# Side-chain changes in a nanobody designed against glutaredoxin

A cysteine flanked by tyrosines marks the site where this nanobody meets its target, a bacterial glutaredoxin. All structures and outcomes here are computed predictions, untested by experiment.

Target sequence: MATVEIYASPYCGYCHRAKRLLQDRNIPFEEIDVVMDPKRRQEMVQRAGGAQTVPQVFINGRHIGGSDQLAELDRAGRLQALLDTPENAAGADPA

Starting nanobody: EVQLVESGGGVVQPGGSLRLSCAASGFTFEFMYMYWYRQAAGIERELIASISIRGRANYVDSVKGRFTISRDNSENTMYLQMNSLRAEDTGLYYCAAILVVPAPGHQNLVNLYWGQGTLVTVSS

Here is the predicted structure of the unmutated complex.
């Protein structure tokens, strides 16, 4: 089963775009609110290689990037392949 | 630059009430997500309440129903109304904020700013 995580904030247009893309394709995800729960912000920054921006999308532990990167992945037809690729320690290293 | 100044702390008996204020300056208040933290002696600061830029509030269980966070954007001020105070509510209360800065393709979450704290003592 695929694990999809989106670090987001409320009232964030690009966060909504990322979530809507997944919702339109019936892909379940966990939304992690990094401003209403500030401890999860530090988690995001560590997993995203220092990035302090939202959204940050992870699929099976792999850092995808933000809304634009998710959209590019979808347009290229590669989203399902990442969902089908199982998580492992090497592929889940969030630098 | 960004400054947060708390006020309203004091000594109160158990069951009493206090209202804390946090005056903010140095940035557009409407783009600040704001927080109250408290620190009891010998313990790390803990988040107790948060309020979004549009006024949506979250609370930790220990204060839910007794504390109310609010904001007045016309006064650039956040408040914490504390009712039914207990001895375990004693501590330094800190105001904190994260600035939200939109950018193409994402939203920047800039720094966690802190006030200097206001002391609340609940004792009989």
């Amino acid at each position: 089963m695929a694990t999809v995580e989106i670090y987001a904030s409320p009232y964030c247009g690009y966060c909504h775009r990322a979530k809507r893309l997944l919702q339109d394709r019936n892909i379940p995800f966990e939304e992690i609110d990094v401003v209403m729960d500030p401890k999860r912000r530090q988690e995001m920054v560590q997993r995203a290689g220092g990035a302090q921006t939202v959204p940050q999308v992870f699929i099976n532990g792999r850092h995808i990037g933000g809304s634009d990167q998710l959209a590019e992945l979808d347009r290229a037809g590669r989203l399902q392949a990442l969902l089908d690729t199982p998580e492992n320690a090497a592929g889940a290293d969030p630098a | 630059e960004v400054q947060l100044v708390e006020s309203g702390g004091g000594v109160v008996q158990p069951g009493g009430s206090l209202r804390l204020s946090c005056a903010a300056s140095g940035f557009t208040f409407e783009f600040m997500y704001m927080y109250w933290y408290r620190q009891a002696a010998g313990i790390e600061r803990e988040l107790i309440a948060s309020i979004s830029i549009r006024g949506r509030a979250n609370y930790v269980d220990s204060v839910k129903g007794r504390f109310t966070i609010s904001r007045d954007n016309s006064e650039n001020t956040m408040y914490l109304q504390m009712n039914s105070l207990r001895a375990e509510d004693t501590g330094l209360y800190y105001c904190a904020a994260i600035l939200v800065v939109p950018a193409p393709g994402h939203q920047n979450l800039v720094n966690l700013y802190w006030g200097q704290g206001t002391l609340v003592t609940v004792s009989s």

Numbering runs sequentially along each chain and follows no antibody scheme. Target residues are always marked as such, and all others belong to the nanobody, whose binding loops are CDR1, CDR2 and CDR3. Each variant is made from and compared with the baseline, the best design so far.

1. What do Tyr35→Phe in CDR1 and Leu109→Asn in CDR3 do together? Tyr35 touches target Val35 and Pro38, hydrogen-bonding to the valine's backbone. Leu109 rests on target Arg41 and Val54, and its backbone bonds to target Arg41 and Gln52. The variant comes out ahead in the prediction and becomes the baseline. Phe35 keeps only target Pro38, and Asn109 makes little contact. The pose shifts, however: Ile98 reaches target Val35, while His106 leaves target Thr53 to meet target Tyr14 and hydrogen-bond to target Asp68. This new seating may outweigh the losses.

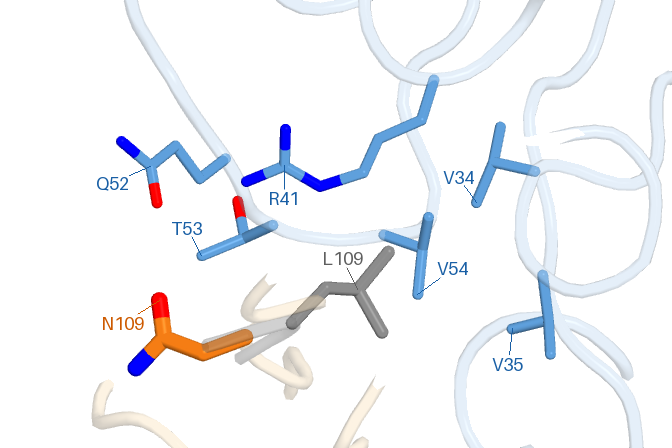
Leu109→Asn near target Arg41, Gln52 and Val54, with the old side chain gray, the new one orange and target residues blue. In every panel, a dashed line is a polar contact in that particular model; the discussion ignores those that don't recur across predictions.

2. How do Asn108→Leu and Leu112→Gln fare in CDR3? Asn108 shares a backbone hydrogen bond with target Val54, and Leu112 lies against target Arg41. The modelled interaction gets stronger, and both changes are carried forward. Those contacts persist, and Leu108 also nestles against target Cys12 and Tyr14. Covering the cysteine and ring with a nonpolar side chain is a plausible reason, although the two changes are not separated here.

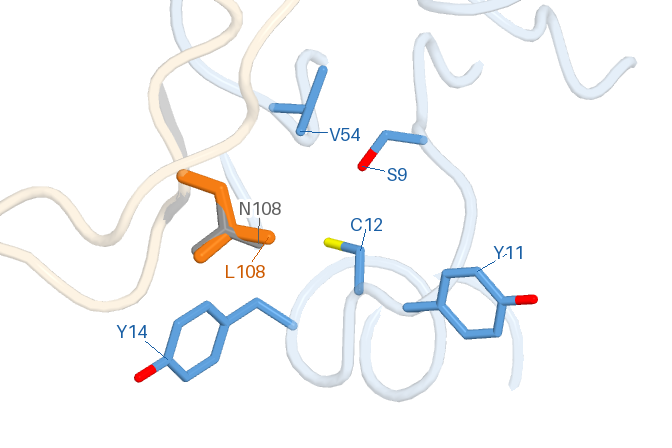
Asn108→Leu beside target Cys12, Tyr14 and Val54.

3. What follows from His106→Gly and Gln107→Ser in CDR3? His106 touches target Tyr14 and hydrogen-bonds to target Asp68, while Gln107 both touches and bonds to target Thr53. The pair is predicted to be very damaging. Gly106 only grazes the tyrosine, and Ser107 meets the threonine without bonding to it. The smaller residues probably cannot reach their polar partners.

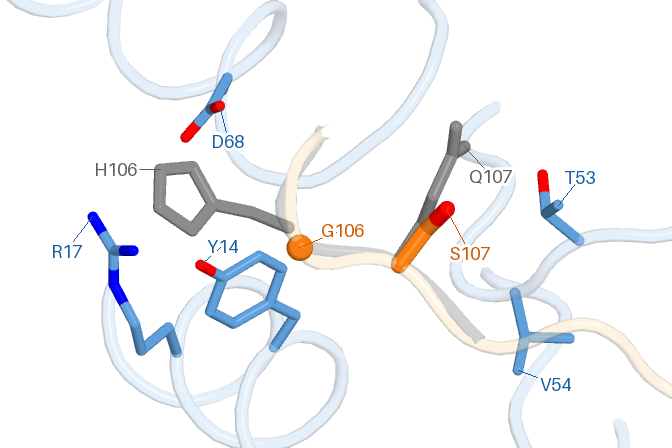
His106→Gly and Gln107→Ser with target Tyr14, Thr53 and Asp68.

4. What happens with Val100→Phe and Gly105→His in CDR3? Val100 brushes target Ser9 and Val35, and Gly105 skims target Asp68. This variant falls far behind in the prediction. Phe100 presses on target Ser9 and Tyr11, and other contacts form nearby, but Tyr33 loses target Val35 and Val110 loses target Val34. The added bulk may unsettle the existing nonpolar fit.

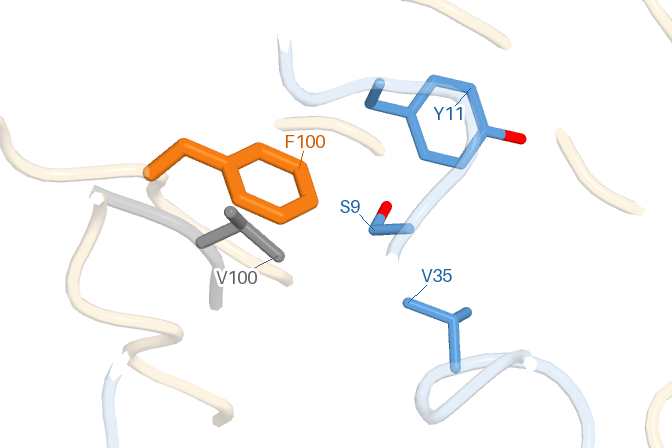
Val100→Phe among target Ser9, Tyr11 and Val35.

5. How does the interface respond to Ser50→Tyr in CDR2 and Asn111→His in CDR3? Ser50 has only glancing contact with target Met36, as does Asn111 with target Arg41 and Gln52. The modelled interaction gets much weaker. Tyr50 now lies on the methionine, Gln112 and Trp114 reach target Pro38, and His111 stays peripheral. These contacts do not explain the result.

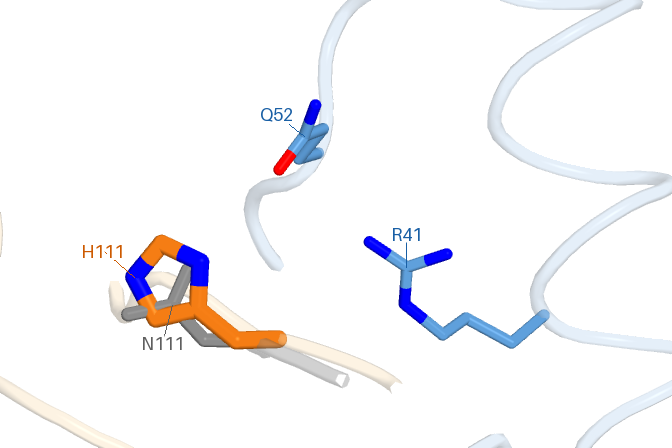
Asn111→His near target Arg41 and Gln52.

6. What is the effect of His106→Ile with Val110→Leu? His106 spans target Tyr14 and Asp68. Val110, also in CDR3, sits among target Val34, Arg41 and Val54, with its backbone bonded to target Arg41 and Gln52. The changes are expected to hurt badly. No reliable pose emerges, so a lost histidine bond or crowding by the longer leucine can only be conjectured.

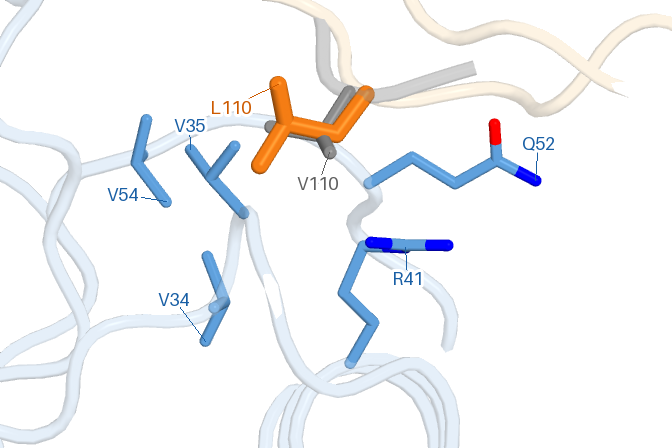
Val110→Leu with target Val34, Arg41, Gln52 and Val54.

7. What does Leu108→Ala do alone? Leu108 covers target Cys12 and Tyr14 and bonds through its backbone to target Val54. The prediction puts this variant far behind. Ala108 retains the bond but loses the packing, while Tyr33 picks up target Tyr11. This suggests that the leucine side chain matters in its own right.

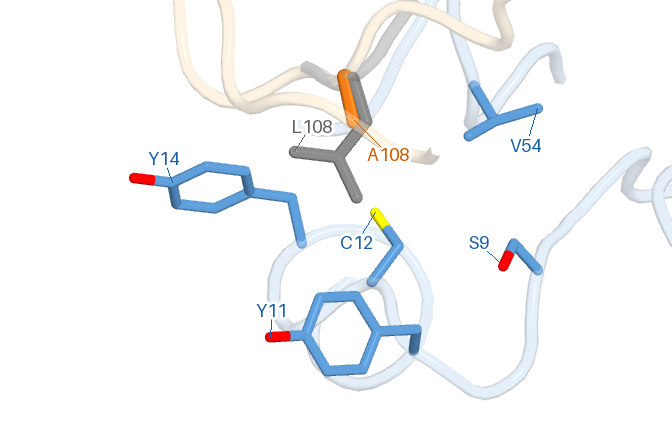
Leu108→Ala beside target Cys12, Tyr14 and Val54.

8. How does Gln107→Ser combine with Leu108→Ala? Gln107 hydrogen-bonds to target Thr53, next to where Leu108 meets target Cys12 and Tyr14. The combination is predicted to be severely damaging. The nanobody cannot be placed with confidence, perhaps because shortening adjacent side chains leaves this stretch of CDR3 too little support.

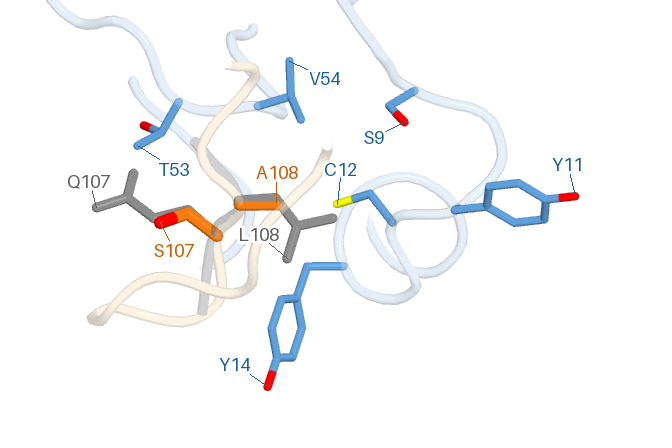
Gln107→Ser and Leu108→Ala near target Cys12, Tyr14 and Thr53.

9. What comes of Tyr33→His in CDR1? Tyr33 leans on target Val35 and Met36. The modelled interaction gets weaker. His33 touches target Tyr11 instead, and its smaller, more polar ring is probably a poorer match for the nonpolar patch that tyrosine covers.

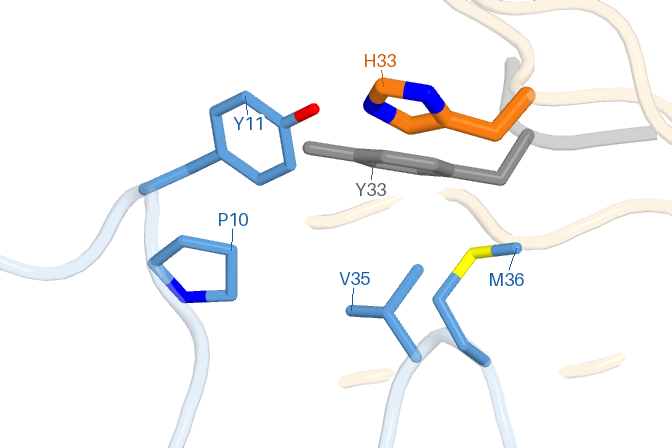
Tyr33→His with target Pro10, Tyr11, Val35 and Met36.

10. Where do His106→Phe and Leu108→Tyr leave the design? Both original residues touch target Tyr14, with His106 also bonding to target Asp68 and Leu108 covering target Cys12. The variant comes out behind in the prediction. The new rings keep the same packing partners, but phenylalanine cannot hydrogen-bond to the aspartate. Either that loss or the extra bulk at 108 could be responsible.

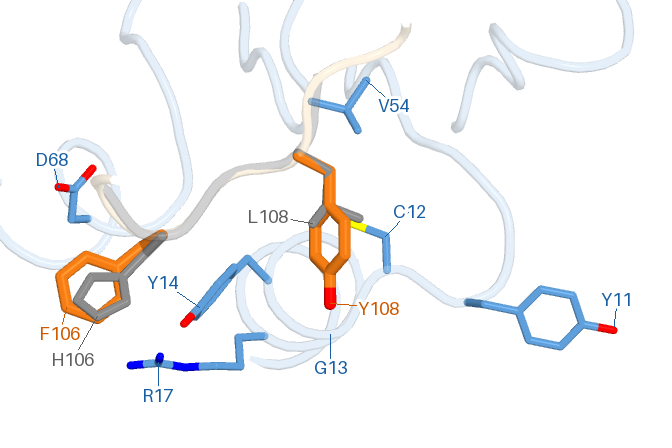
His106→Phe and Leu108→Tyr around target Cys12, Tyr14 and Asp68.

11. What about His106→Gly with Gln112→Lys? His106 contacts target Tyr14 and Asp68, and Gln112 lies along target Arg41. Together the changes are expected to hurt greatly. There is no dependable pose to interpret. Glycine removes the ring, and lysine might be repelled by the positively charged arginine, but their shares are unknown.

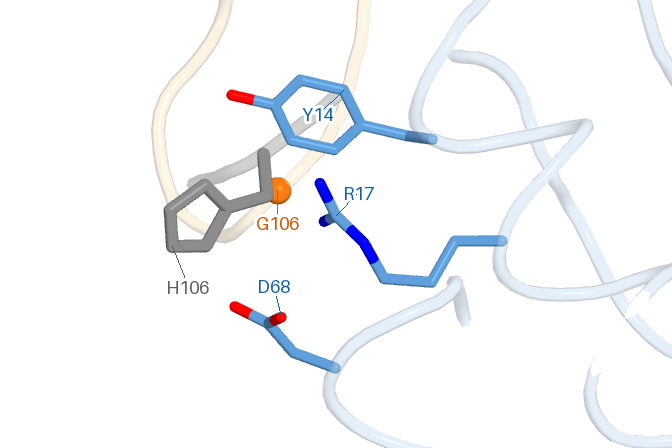
His106→Gly near target Tyr14, Arg17 and Asp68.

12. How does Gln112→Gly fare? The glutamine's contact is with target Arg41. Without it, the modelled interaction becomes far weaker. Gly112 scarcely reaches the arginine, and a new contact between Trp114 and target Pro38 does not compensate. A side chain lying along the arginine seems useful, though glycine may also loosen the loop.

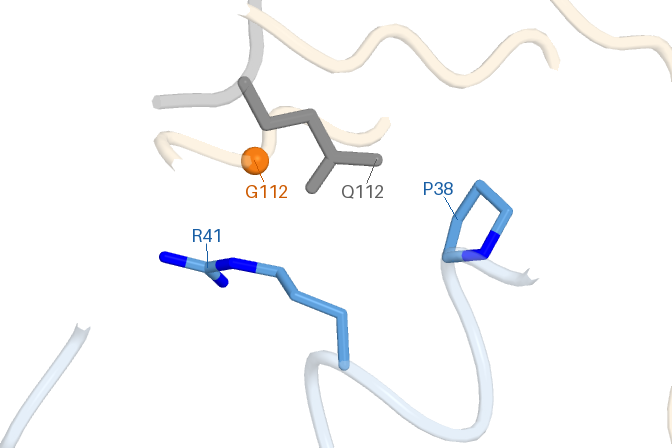
Gln112→Gly beside target Pro38 and Arg41.

13. What does Tyr33→Leu bring? In the baseline, the tyrosine rests on target Val35 and Met36. The change is predicted to be highly damaging. Like histidine, leucine gives up both partners and touches target Tyr11. Nonpolar character alone therefore seems insufficient, and tyrosine's reach and broad, flat face may be what fits.

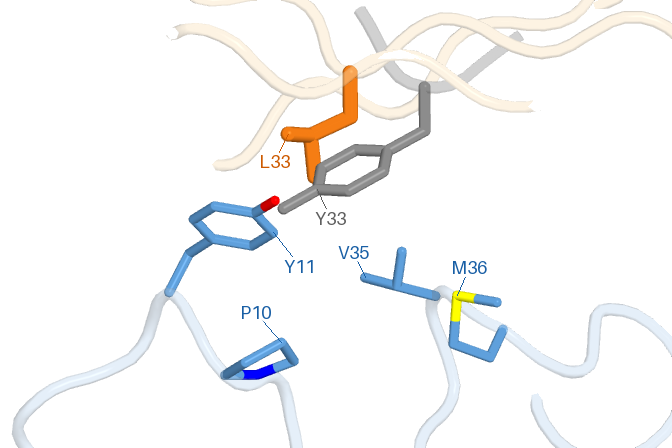
Tyr33→Leu with target Pro10, Tyr11, Val35 and Met36.

14. What happens with His106→Gly by itself? The histidine lies against target Tyr14 and hydrogen-bonds to target Asp68. This variant lands far behind in the prediction. The bond disappears, Gly106 hardly meets the tyrosine, and Leu108 loses its own contact with that ring. His106 may thus both engage the target and help position the neighbouring leucine.

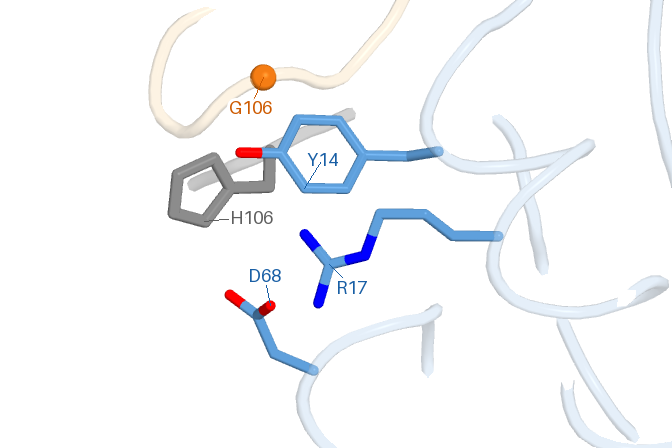
His106→Gly with target Tyr14, Arg17 and Asp68.

15. How does Phe35→Tyr in CDR1 compare? Phe35 sits against target Pro38. The change is predicted to be advantageous and joins the baseline. Tyr35 keeps the proline contact and hydrogen-bonds to the backbone of target Val35. Tyr33 also gains target Pro10, framework Leu47 meets target Pro38, and Val100 settles on target Ser9. The hydroxyl probably anchors this side of the interface, which suggests that the first variant gained despite losing it.

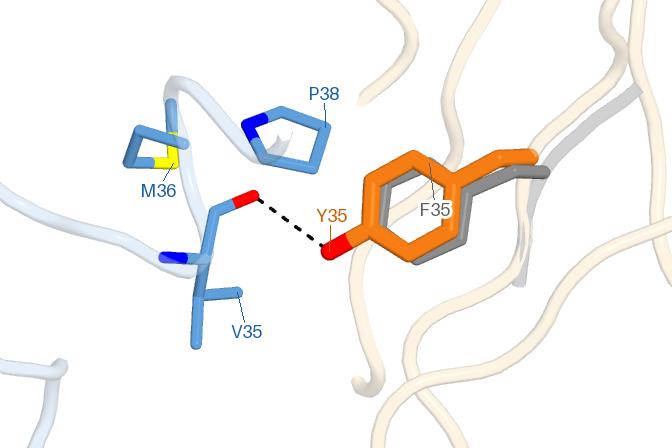
Phe35→Tyr beside target Val35, Met36 and Pro38.

16. What results from Arg54→Phe in CDR2 together with His106→Leu? Arg54 hydrogen-bonds to target Tyr11, while His106 touches target Tyr14 and bonds to target Asp68. The modelled interaction weakens. Phe54 finds no lasting partner, and Leu106 makes only a backbone hydrogen bond with target Tyr14. Losing the polar side chains is a likely cause, but neither can be singled out.

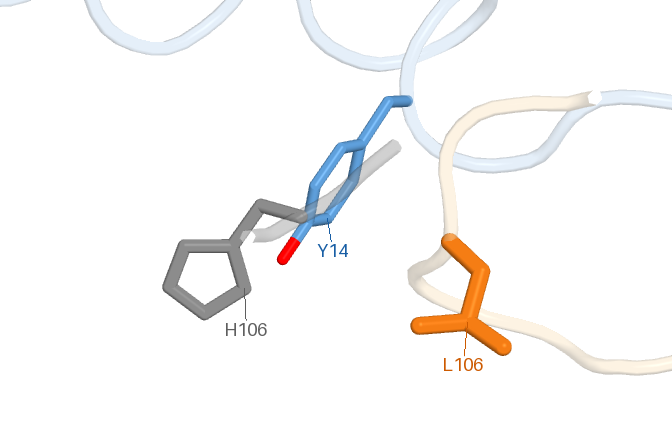
His106→Leu near target Tyr14, with the old nanobody laid onto the new pose.

17. What is the effect of His106→Tyr? The histidine's partners are again target Tyr14 and Asp68. This change is expected to hurt. The pose shifts, and Tyr106 trades those contacts for backbone hydrogen bonds with target Gly13 and Tyr14. Packing rearranges around target Ser9, Pro10 and Tyr11, and Arg54 loses its hydrogen bond. The longer ring apparently cannot reproduce histidine's fit against the aspartate.

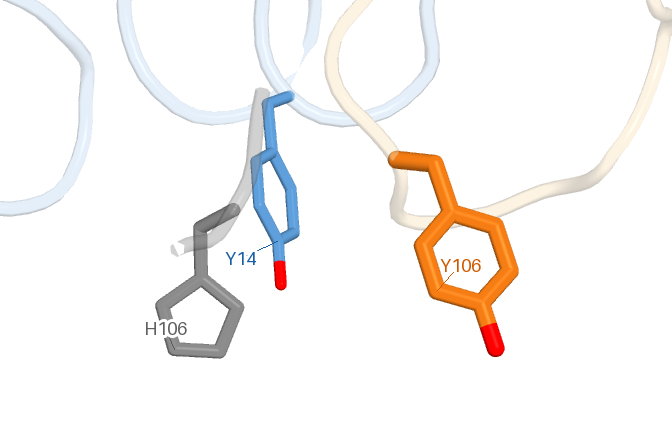
His106→Tyr near target Tyr14, with the old nanobody superimposed on the new pose.

18. What do Arg56→Glu in CDR2 and Asn111→Gln in CDR3 do? Arg56 has no consistent partner on the target, and Asn111 only skirts target Arg41 and Gln52. The pair is predicted to be tolerated, with about the same standing, so the baseline stays. Both positions remain peripheral, although Asn109 now touches target Thr53. The charge reversal probably matters little because it lies outside the contact surface.

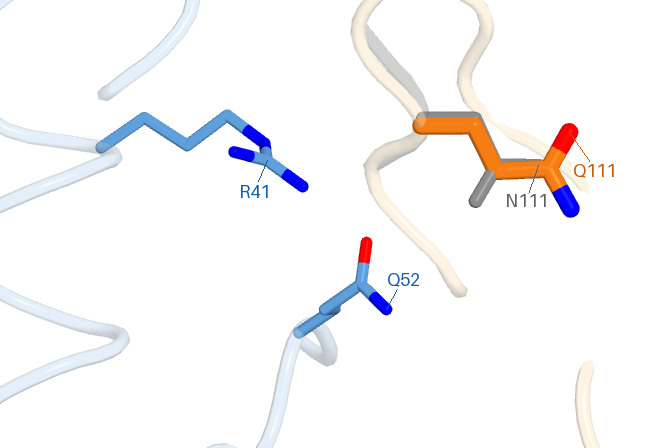
Asn111→Gln near target Arg41 and Gln52.

19. How does Leu108→Ala fare with Tyr35 in place? Leu108 still covers target Cys12 and Tyr14. The modelled interaction again gets much weaker. Ala108 keeps only its backbone bond to target Val54, and Tyr33 exchanges target Pro10 for target Tyr11. The hydrogen bond from Tyr35 seemingly cannot make up for the missing leucine.

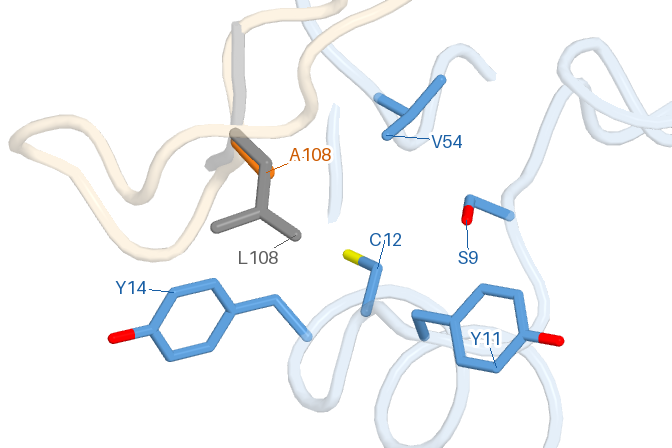
Leu108→Ala among target Tyr11, Cys12, Tyr14 and Val54.

The best design overall is variant 15, which comes out far ahead of the start in the prediction. It carries Asn108→Leu, Leu109→Asn and Leu112→Gln, with position 35 back at its starting tyrosine.

Final nanobody: EVQLVESGGGVVQPGGSLRLSCAASGFTFEFMYMYWYRQAAGIERELIASISIRGRANYVDSVKGRFTISRDNSENTMYLQMNSLRAEDTGLYYCAAILVVPAPGHQLNVNQYWGQGTLVTVSS

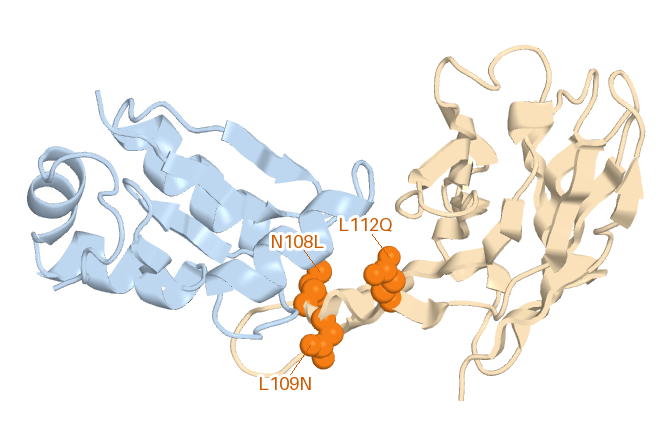
The final complex, with the target pale blue, the nanobody pale orange and side chains that differ from the start as orange spheres.

Against this target, the predictions favor an interface carried mainly by CDR3. The clearest preferences are for leucine at 108 over target Cys12 and Tyr14, histidine at 106 touching target Tyr14 and bonding to target Asp68, and a side chain such as glutamine at 112 along target Arg41. Gln107 bonds to target Thr53, and compact Val110 fits among target Val34, Arg41 and Val54, though both are changed only in pairs. Backbone hydrogen bonds to target Arg41, Gln52 and Val54 complete the loop's attachment.

In CDR1, the predictions favor tyrosine at 33, for its broad ring against target Pro10 and Val35, and at 35, for a ring on target Pro38 and a hydroxyl that reaches the target backbone. They argue against stripping the side chains from 106, 108 or 112, giving up the bond to target Asp68, or putting histidine or leucine at 33. They also disfavor the bulkier pairs tried at 100 and 105 and at 50 and 111, which add contacts yet weaken the modelled interaction.